Designing a minibinder against an EngB-type G domain

The target is an EngB-type G domain-containing protein from unclassified Peniophora.

Target sequence: MRRTHTVLHQALRAASRNTADSFEHHTTSAKFLAASQSISSIPELHGLPEVVVAGRANAGKSTLLNAVIGRTTTPLMHSSKKAGRTRALNFFSIGPSAHGRLVLVDAPGYGRVSKQEWGQLFEHYLEYRTQLRRVYVLINTPHGIGKSDALFLEMLDALTQTGSLPWTYQAIFTQIDRLTPAQIGETAKLKEELHRLAPTCLPPLFTASMKPRLGIETVRSSILEACGLTTLD

Starting binder sequence: MDEKLEEERKIAARESNSRLIERLEKIVSGKRKFPTPLTEEDKEFIRDWIELMKKNPEAGPIDLFAKAKEKHAKR

Every structure and binding outcome here is a prediction, with no experimental measurement behind it.

Design 1. Will S16->A/K67->R/K69->Q let the starting binder engage the target more strongly?

Result: Yes, more strongly, by prediction. In binder helix 3, K69 only grazes target V113 and S114, whereas Q69 hydrogen-bonds to the backbone of target G111 and rests against R112. A neutral amide plausibly suits this arginine-bearing loop better than another positive charge. Binder A16, in helix 1, keeps serine's contacts with target A158 and L159, and binder R67 stays against target Q116. No mutation can be credited alone, and all three carry forward as the working design.

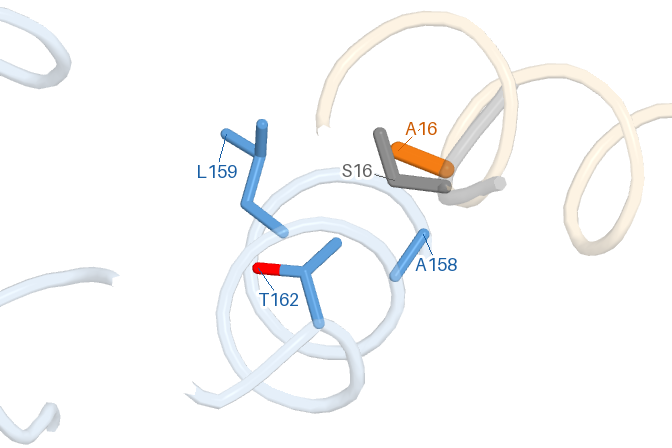
Binder S16->A beside target A158, L159 and T162, with the old side chain gray, the new one orange and target residues blue. The close-ups each come from a single predicted structure, whose polar contacts are dashed; the text goes by what most predictions agree on, which may be fewer bonds.

Design 2. Would F45->L/R67->Y be a step backward for this binder?

Result: Yes, predicted binding worsens. In binder helix 2, leucine gives up the faint contact of F45 with target L151, while binder Y67 still meets target Q116. Elsewhere, binder T36, P61 and F65 lose their packing against target K147, L159 and M155, respectively, which may explain the decline. The working design stays as it is.

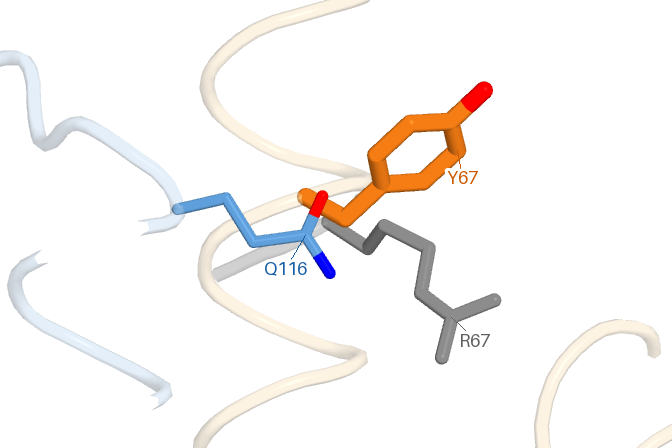
Binder R67->Y beside target Q116.

Design 3. The bar is a binder at least as good as the working design. Does A16->F/I62->V/Q69->Y clear it?

Result: No, it is predicted to fall far short. No reliable complex emerges, so the new contacts are unknown. In the working design, binder A16 lies against target A158 and L159, binder I62 against target F122, E123 and M155, and binder Q69 bonds to the target's G111 backbone. Disturbing any of these sites could be responsible.

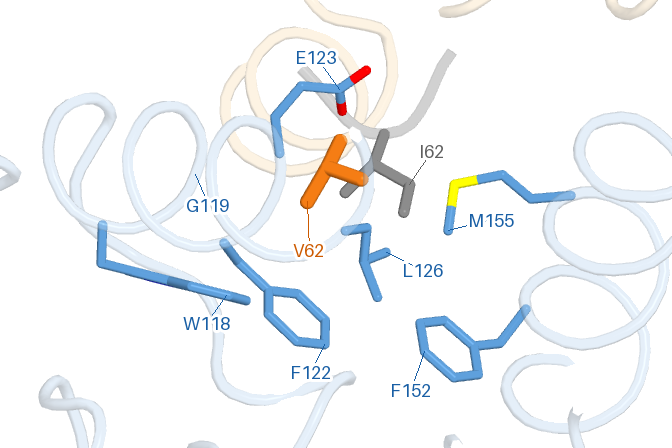
Binder I62->V among target residues including F122, E123 and M155.

Design 4. Will E15->D/I62->F/A66->E give the binder a stronger hold on the target?

Result: No, the predicted hold is about as strong. Binder F62 keeps isoleucine's neighbors and also reaches the hydrophobic target residues L126, F152, L156 and L159. Binder E66 trades alanine's contact with target W118 for a hydrogen bond to the G119 backbone, and binder D15 stays on target T162. The bond from binder Q69 to target G111 disappears, perhaps offsetting the gains. These mutations are not kept.

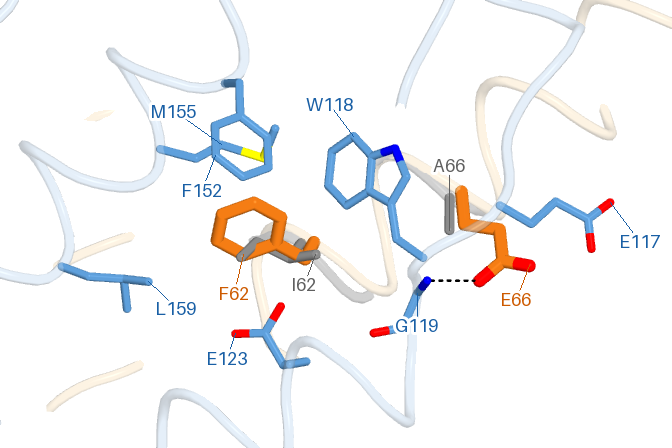
Binder I62->F/A66->E near target W118, G119, F152 and M155.

Design 5. Would R9->V/A12->I set the binder back?

Result: No, it is a predicted step forward. In helix 1, binder A12 touches only target T162, but I12 extends to S164 and L165. Binder V9 still lies against target E127 and Y128, without arginine's salt bridge and hydrogen bond, and binder E6 also loses its bond to Y128. Added nonpolar packing seems to outweigh those polar links, although neither mutation is tested alone. Both join the working design.

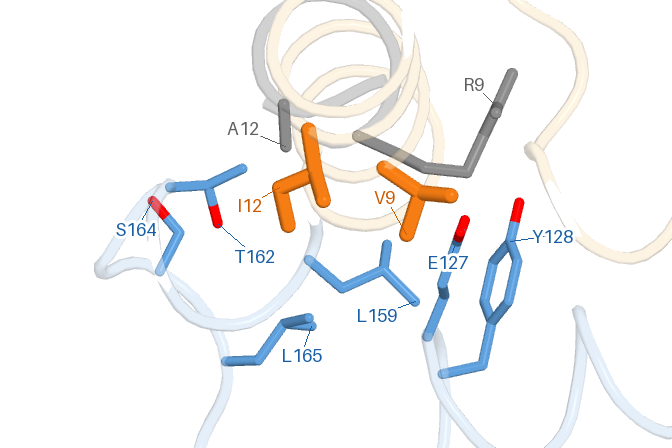
Binder R9->V/A12->I near target E127, Y128, T162, S164 and L165.

Design 6. Is D2->S/T36->S/D63->E at least as good as the new working design?

Result: Yes, it is predicted to match it. The longer binder E63 keeps aspartate's contacts with target Q120 and E123, adds a hydrogen bond to Q120 and touches G119. In the binder's loop, S36 retains target K147 but loses G146, while binder position 2 has no lasting contact either way. The working design is unchanged.

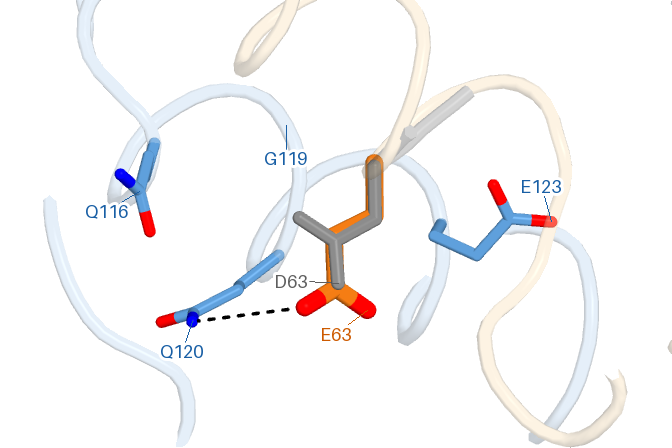
Binder D63->E near target Q116, G119, Q120 and E123.

Design 7. Will I12->F/E15->R/P35->E let the binder engage the target more strongly?

Result: No, far less strongly in the prediction. Binder P35 nestles among target I145, A150, E193 and L197. Glutamate keeps only E193, itself an acid, and forms a salt bridge with target R196. Binder F12 shifts from target S164 toward L159 and G163, and binder R15 bonds to the target's T162 backbone, but binder A16 loses target A158 and L159. Lost proline packing and a displaced helix 1 are both plausible causes. Nothing carries forward.

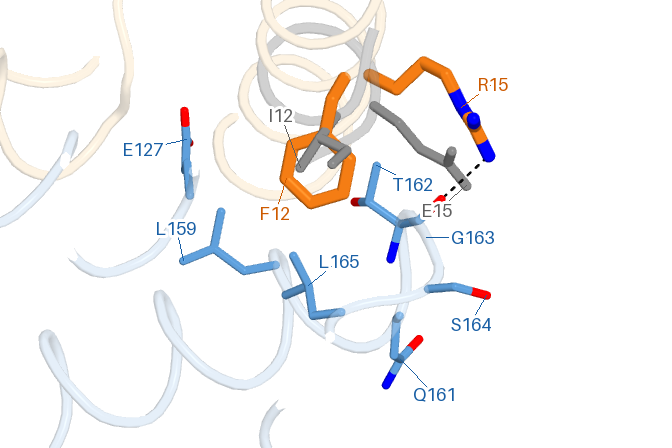
Binder I12->F/E15->R near target L159, T162, G163 and L165.

Design 8. Would A16->F/R32->F/P61->I be a step backward?

Result: Yes, predicted binding worsens sharply, and the variant is dropped. Its placement is too uncertain to read contacts from. Phenylalanine cannot reproduce the salt bridge from binder R32 to target E154, and binder A16 and P61 both start out against target L159, where extra bulk may crowd the interface.

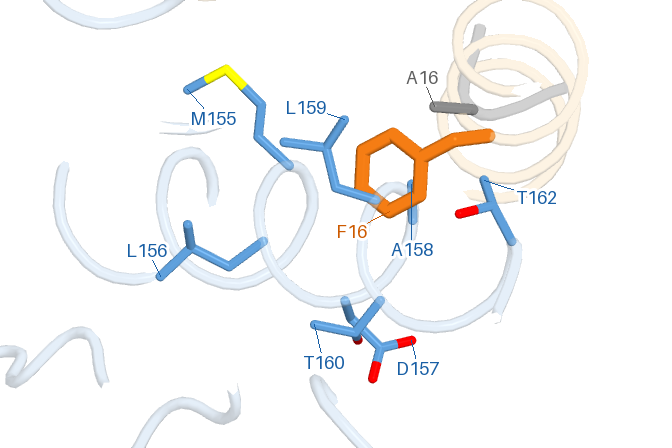
Binder A16->F, laid onto the working design's pose, near target M155, A158 and L159.

Design 9. Does A16->F/R19->Y/D42->Y meet the standard of the working design?

Result: No, it is predicted to miss by a wide margin, with no dependable bound structure. Binder R19 had a hydrogen bond to target Q161, and binder D42 had salt bridges to target R112 and K147 that neutral tyrosine cannot make. A16->F recurs among these large losses, making it a suspect, though it is never tested alone. The working design stands.

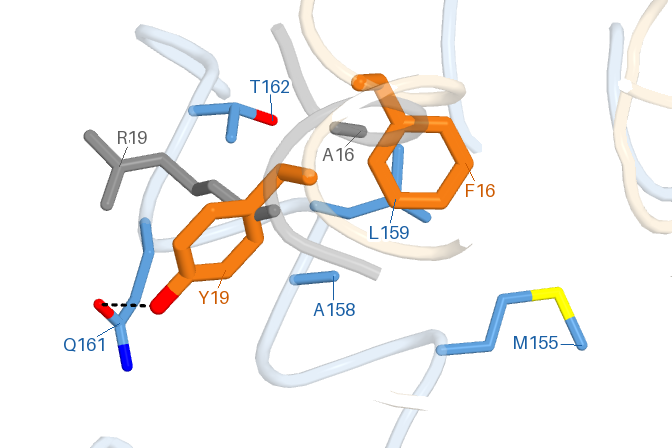
Binder R19->Y/A16->F near target A158, L159 and Q161.

Design 10. Will V9->R/I12->G/R23->A tighten the binder's grip?

Result: No, the predicted grip is weaker, so the variant is set aside. Binder R9 regains its salt bridge to target E127 and hydrogen bond to Y128. However, binder G12 loses target S164 and L165 and scarcely reaches T162, while binder A23 forfeits salt bridges to target E154 and D157. The restored bonds apparently cannot cover those losses, and glycine may also loosen the helix.

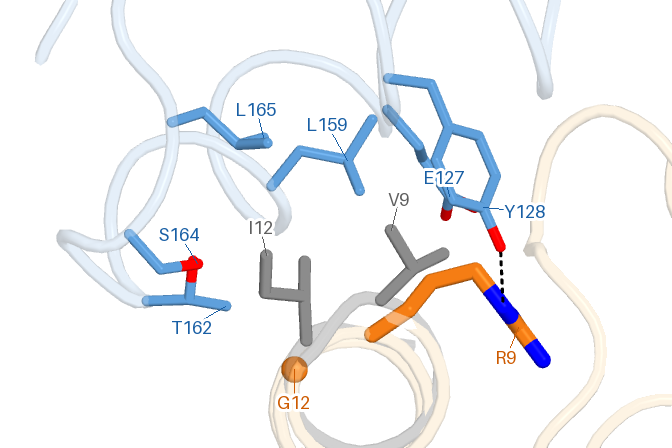
Binder V9->R/I12->G near target E127, Y128, T162 and L165.

Design 11. Would the binder lose ground with L20->F/D42->I?

Result: Yes, predicted binding is much worse, and the variant cannot be placed with confidence. In the working design, which is retained, binder L20 fits against E154, M155 and A158 on a target helix. A rigid ring may not fit there, and isoleucine removes the charge that pairs binder D42 with target R112 and K147.

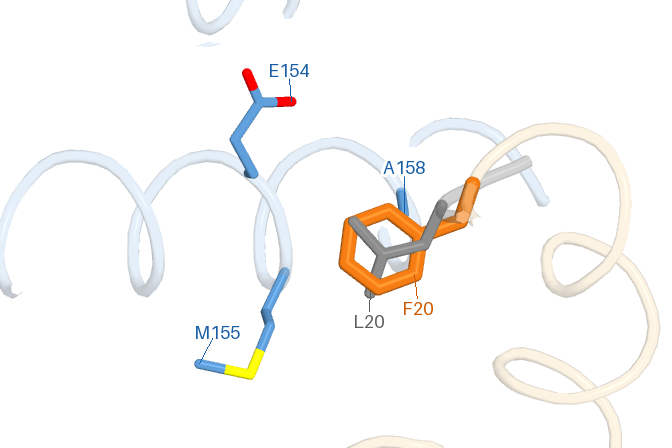
Binder L20->F, laid onto the working design's pose, near target E154, M155 and A158.

Design 12. Does A16->V/L20->Y/T36->W at least equal the working design?

Result: No, it falls far short in the prediction and is discarded. Each mutation enlarges a side chain already touching the target: binder A16 and L20 around target A158, and binder T36 at target G146 and K147. Crowding is a reasonable guess, but there is no trustworthy structure to confirm it.

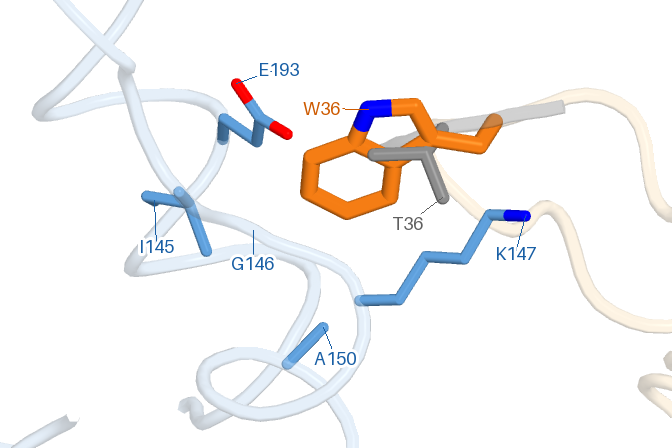
Binder T36->W near target I145, G146, K147 and A150.

Design 13. Will P37->R/F45->L/P61->F let the binder engage more strongly?

Result: No, about as strongly, by prediction. Binder F61 extends proline's contact with target L159 to M155 and A158, and its backbone bonds to target E123. Meanwhile binder L20 loses those same M155 and A158 contacts, so the changes may cancel. Binder R37 and L45 give up marginal contacts with target K147 and L151. The tolerance of F45->L here hints, without proof, that R67->Y caused the loss in design 2. None is adopted.

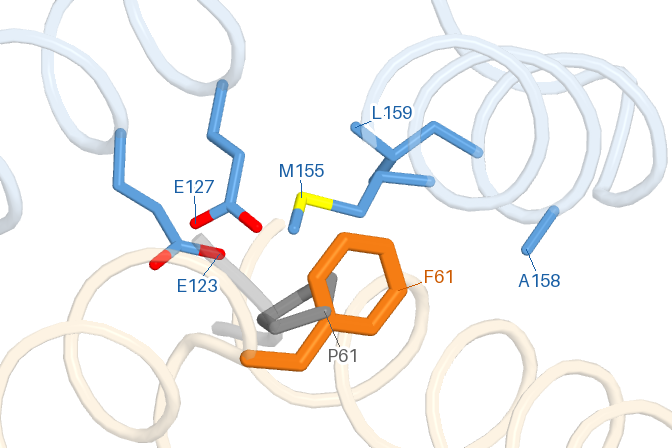
Binder P61->F near target E123, M155, A158 and L159.

Design 14. Would L24->E/D63->L/E70->D be a step backward for this binder?

Result: No, the prediction is more like standing still. Binder L63 preserves the hydrogen bond to target E123, which comes from the binder's backbone and needs no acidic side chain. Binder D70 keeps its bond to the target's Q116 backbone and escapes the like charge of E117. Binder E24, replacing a leucine that skims target L151, puts an acid near target E154, and binder R32 loses its salt bridge there. The working design remains.

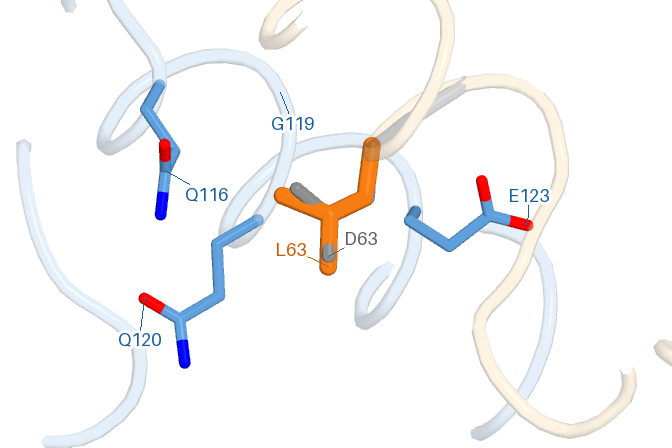
Binder D63->L near target Q116, G119, Q120 and E123.

Design 15. Does E15->T/A16->F/L20->R clear the bar set by the working design?

Result: No, predicted binding falls far below it, and no clear binding arrangement emerges. Binder E15, A16 and L20 ordinarily line the target surface from E154 to T162. Bulk at binder position 16 is again suspect, and a long, charged R20 may fit poorly against target M155 and A158 despite nearby E154. The mutations are dropped.

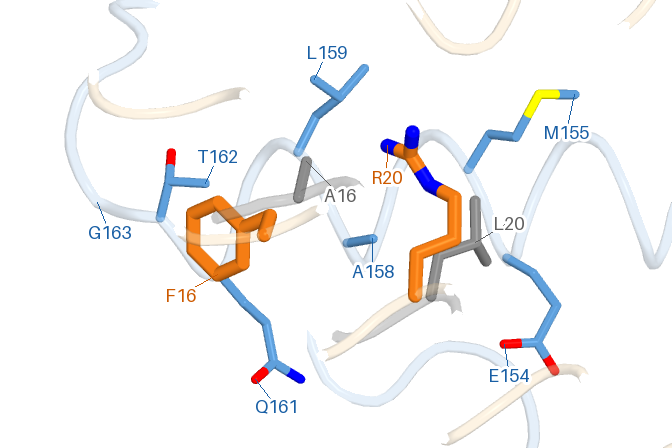
Binder L20->R/A16->F, laid onto the working design's pose, near target E154, M155, A158 and L159.

Design 16. Will L20->Y/R23->H/P61->I strengthen binding?

Result: No, binding is expected to be far weaker, and the variant is rejected. Its modelled position is unreliable, so only the old contacts offer clues. Tyrosine may overfill the site of binder L20, and histidine, shorter and mostly neutral, is unlikely to replace the salt bridges from binder R23 to target E154 and D157. Binder P61, against target L159, may matter too.

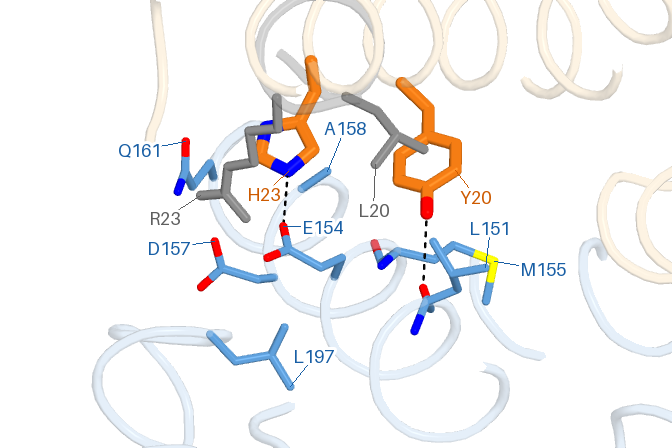
Binder L20->Y/R23->H near target E154, M155, D157 and A158.

Design 17. Would E15->D/F65->Y/R67->I set this binder back?

Result: No, predicted binding holds about level. Each binder position keeps its target partners: 15 with T162, 65 with L151 and M155, and 67 with Q116. That continuity fits the outcome and suggests position 67 need not be charged. The working design is kept.

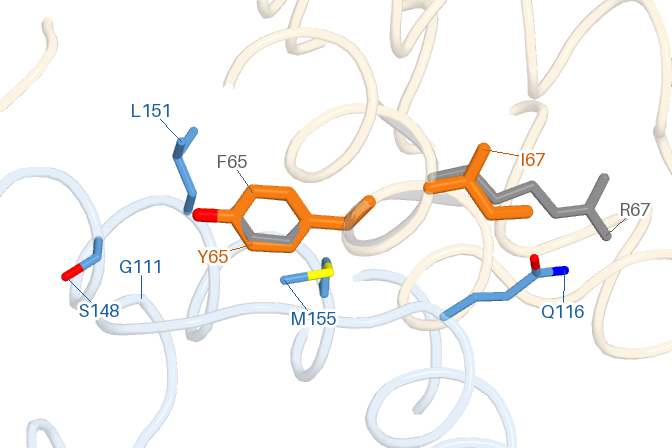
Binder F65->Y/R67->I near target Q116, L151 and M155.

Design 18. Is R23->Y/P61->R/I62->W at least a match for the working design?

Result: No, it is predicted to be far worse, and yields no credible complex. Binder Y23 lacks the charge for target E154 and D157, binder R61 puts a charge where proline meets target L159, and binder W62 may overfill isoleucine's site at target W118, E123 and M155. Since phenylalanine is tolerated at binder positions 61 and 62, added size there is not always harmful.

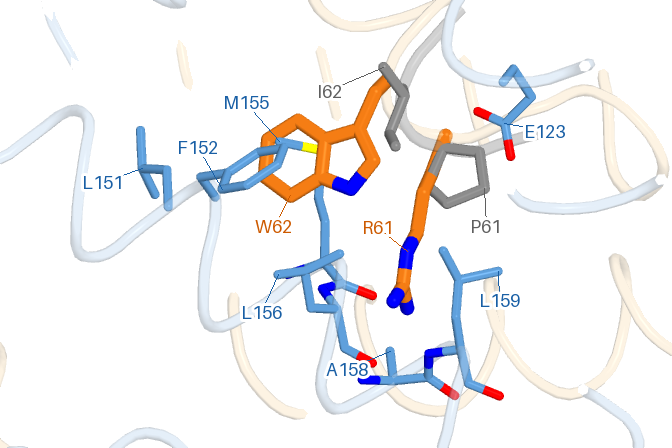
Binder I62->W/P61->R, laid onto the working design's pose, near target E123, F152, M155 and L159.

The best predicted binder overall is design 5, which carries R9->V/A12->I/S16->A/K67->R/K69->Q relative to the start and has a confidently modelled interface.

Final binder sequence: MDEKLEEEVKIIAREANSRLIERLEKIVSGKRKFPTPLTEEDKEFIRDWIELMKKNPEAGPIDLFARAQEKHAKR

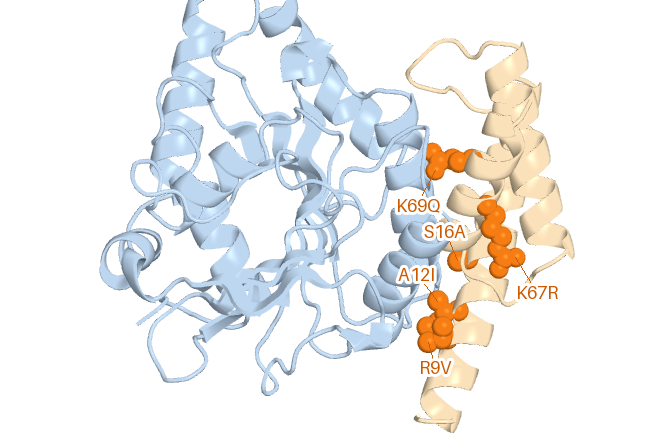
The whole final complex, with the target pale blue, the binder pale orange and side chains that differ from the start as orange spheres.

Against this target, the predictions favor a closely fitted, nonpolar face on binder helix 1: V9 against target E127 and Y128, I12 reaching target S164 and L165, and a small A16 and a medium-sized L20 around target A158. They disfavor larger residues at binder positions 16 and 20. Every such variant fares far worse, although each also carries other mutations.

Around that face, the predictions favor keeping complementary charges, with binder R23 and R32 facing the target's acidic E154 and D157 patch, and binder D42 facing target R112 and K147. Binder P35 is best left packed against target I145, A150 and L197.

On helix 3, they favor hydrophobic residues at binder positions 62 and 65 beside target M155, and a glutamine at 69 bonding to the target's G111 loop. Binder positions 15, 63 and 70 tolerate some variety. Extra contacts do not by themselves improve predicted binding, particularly when existing packing or salt bridges are lost in exchange.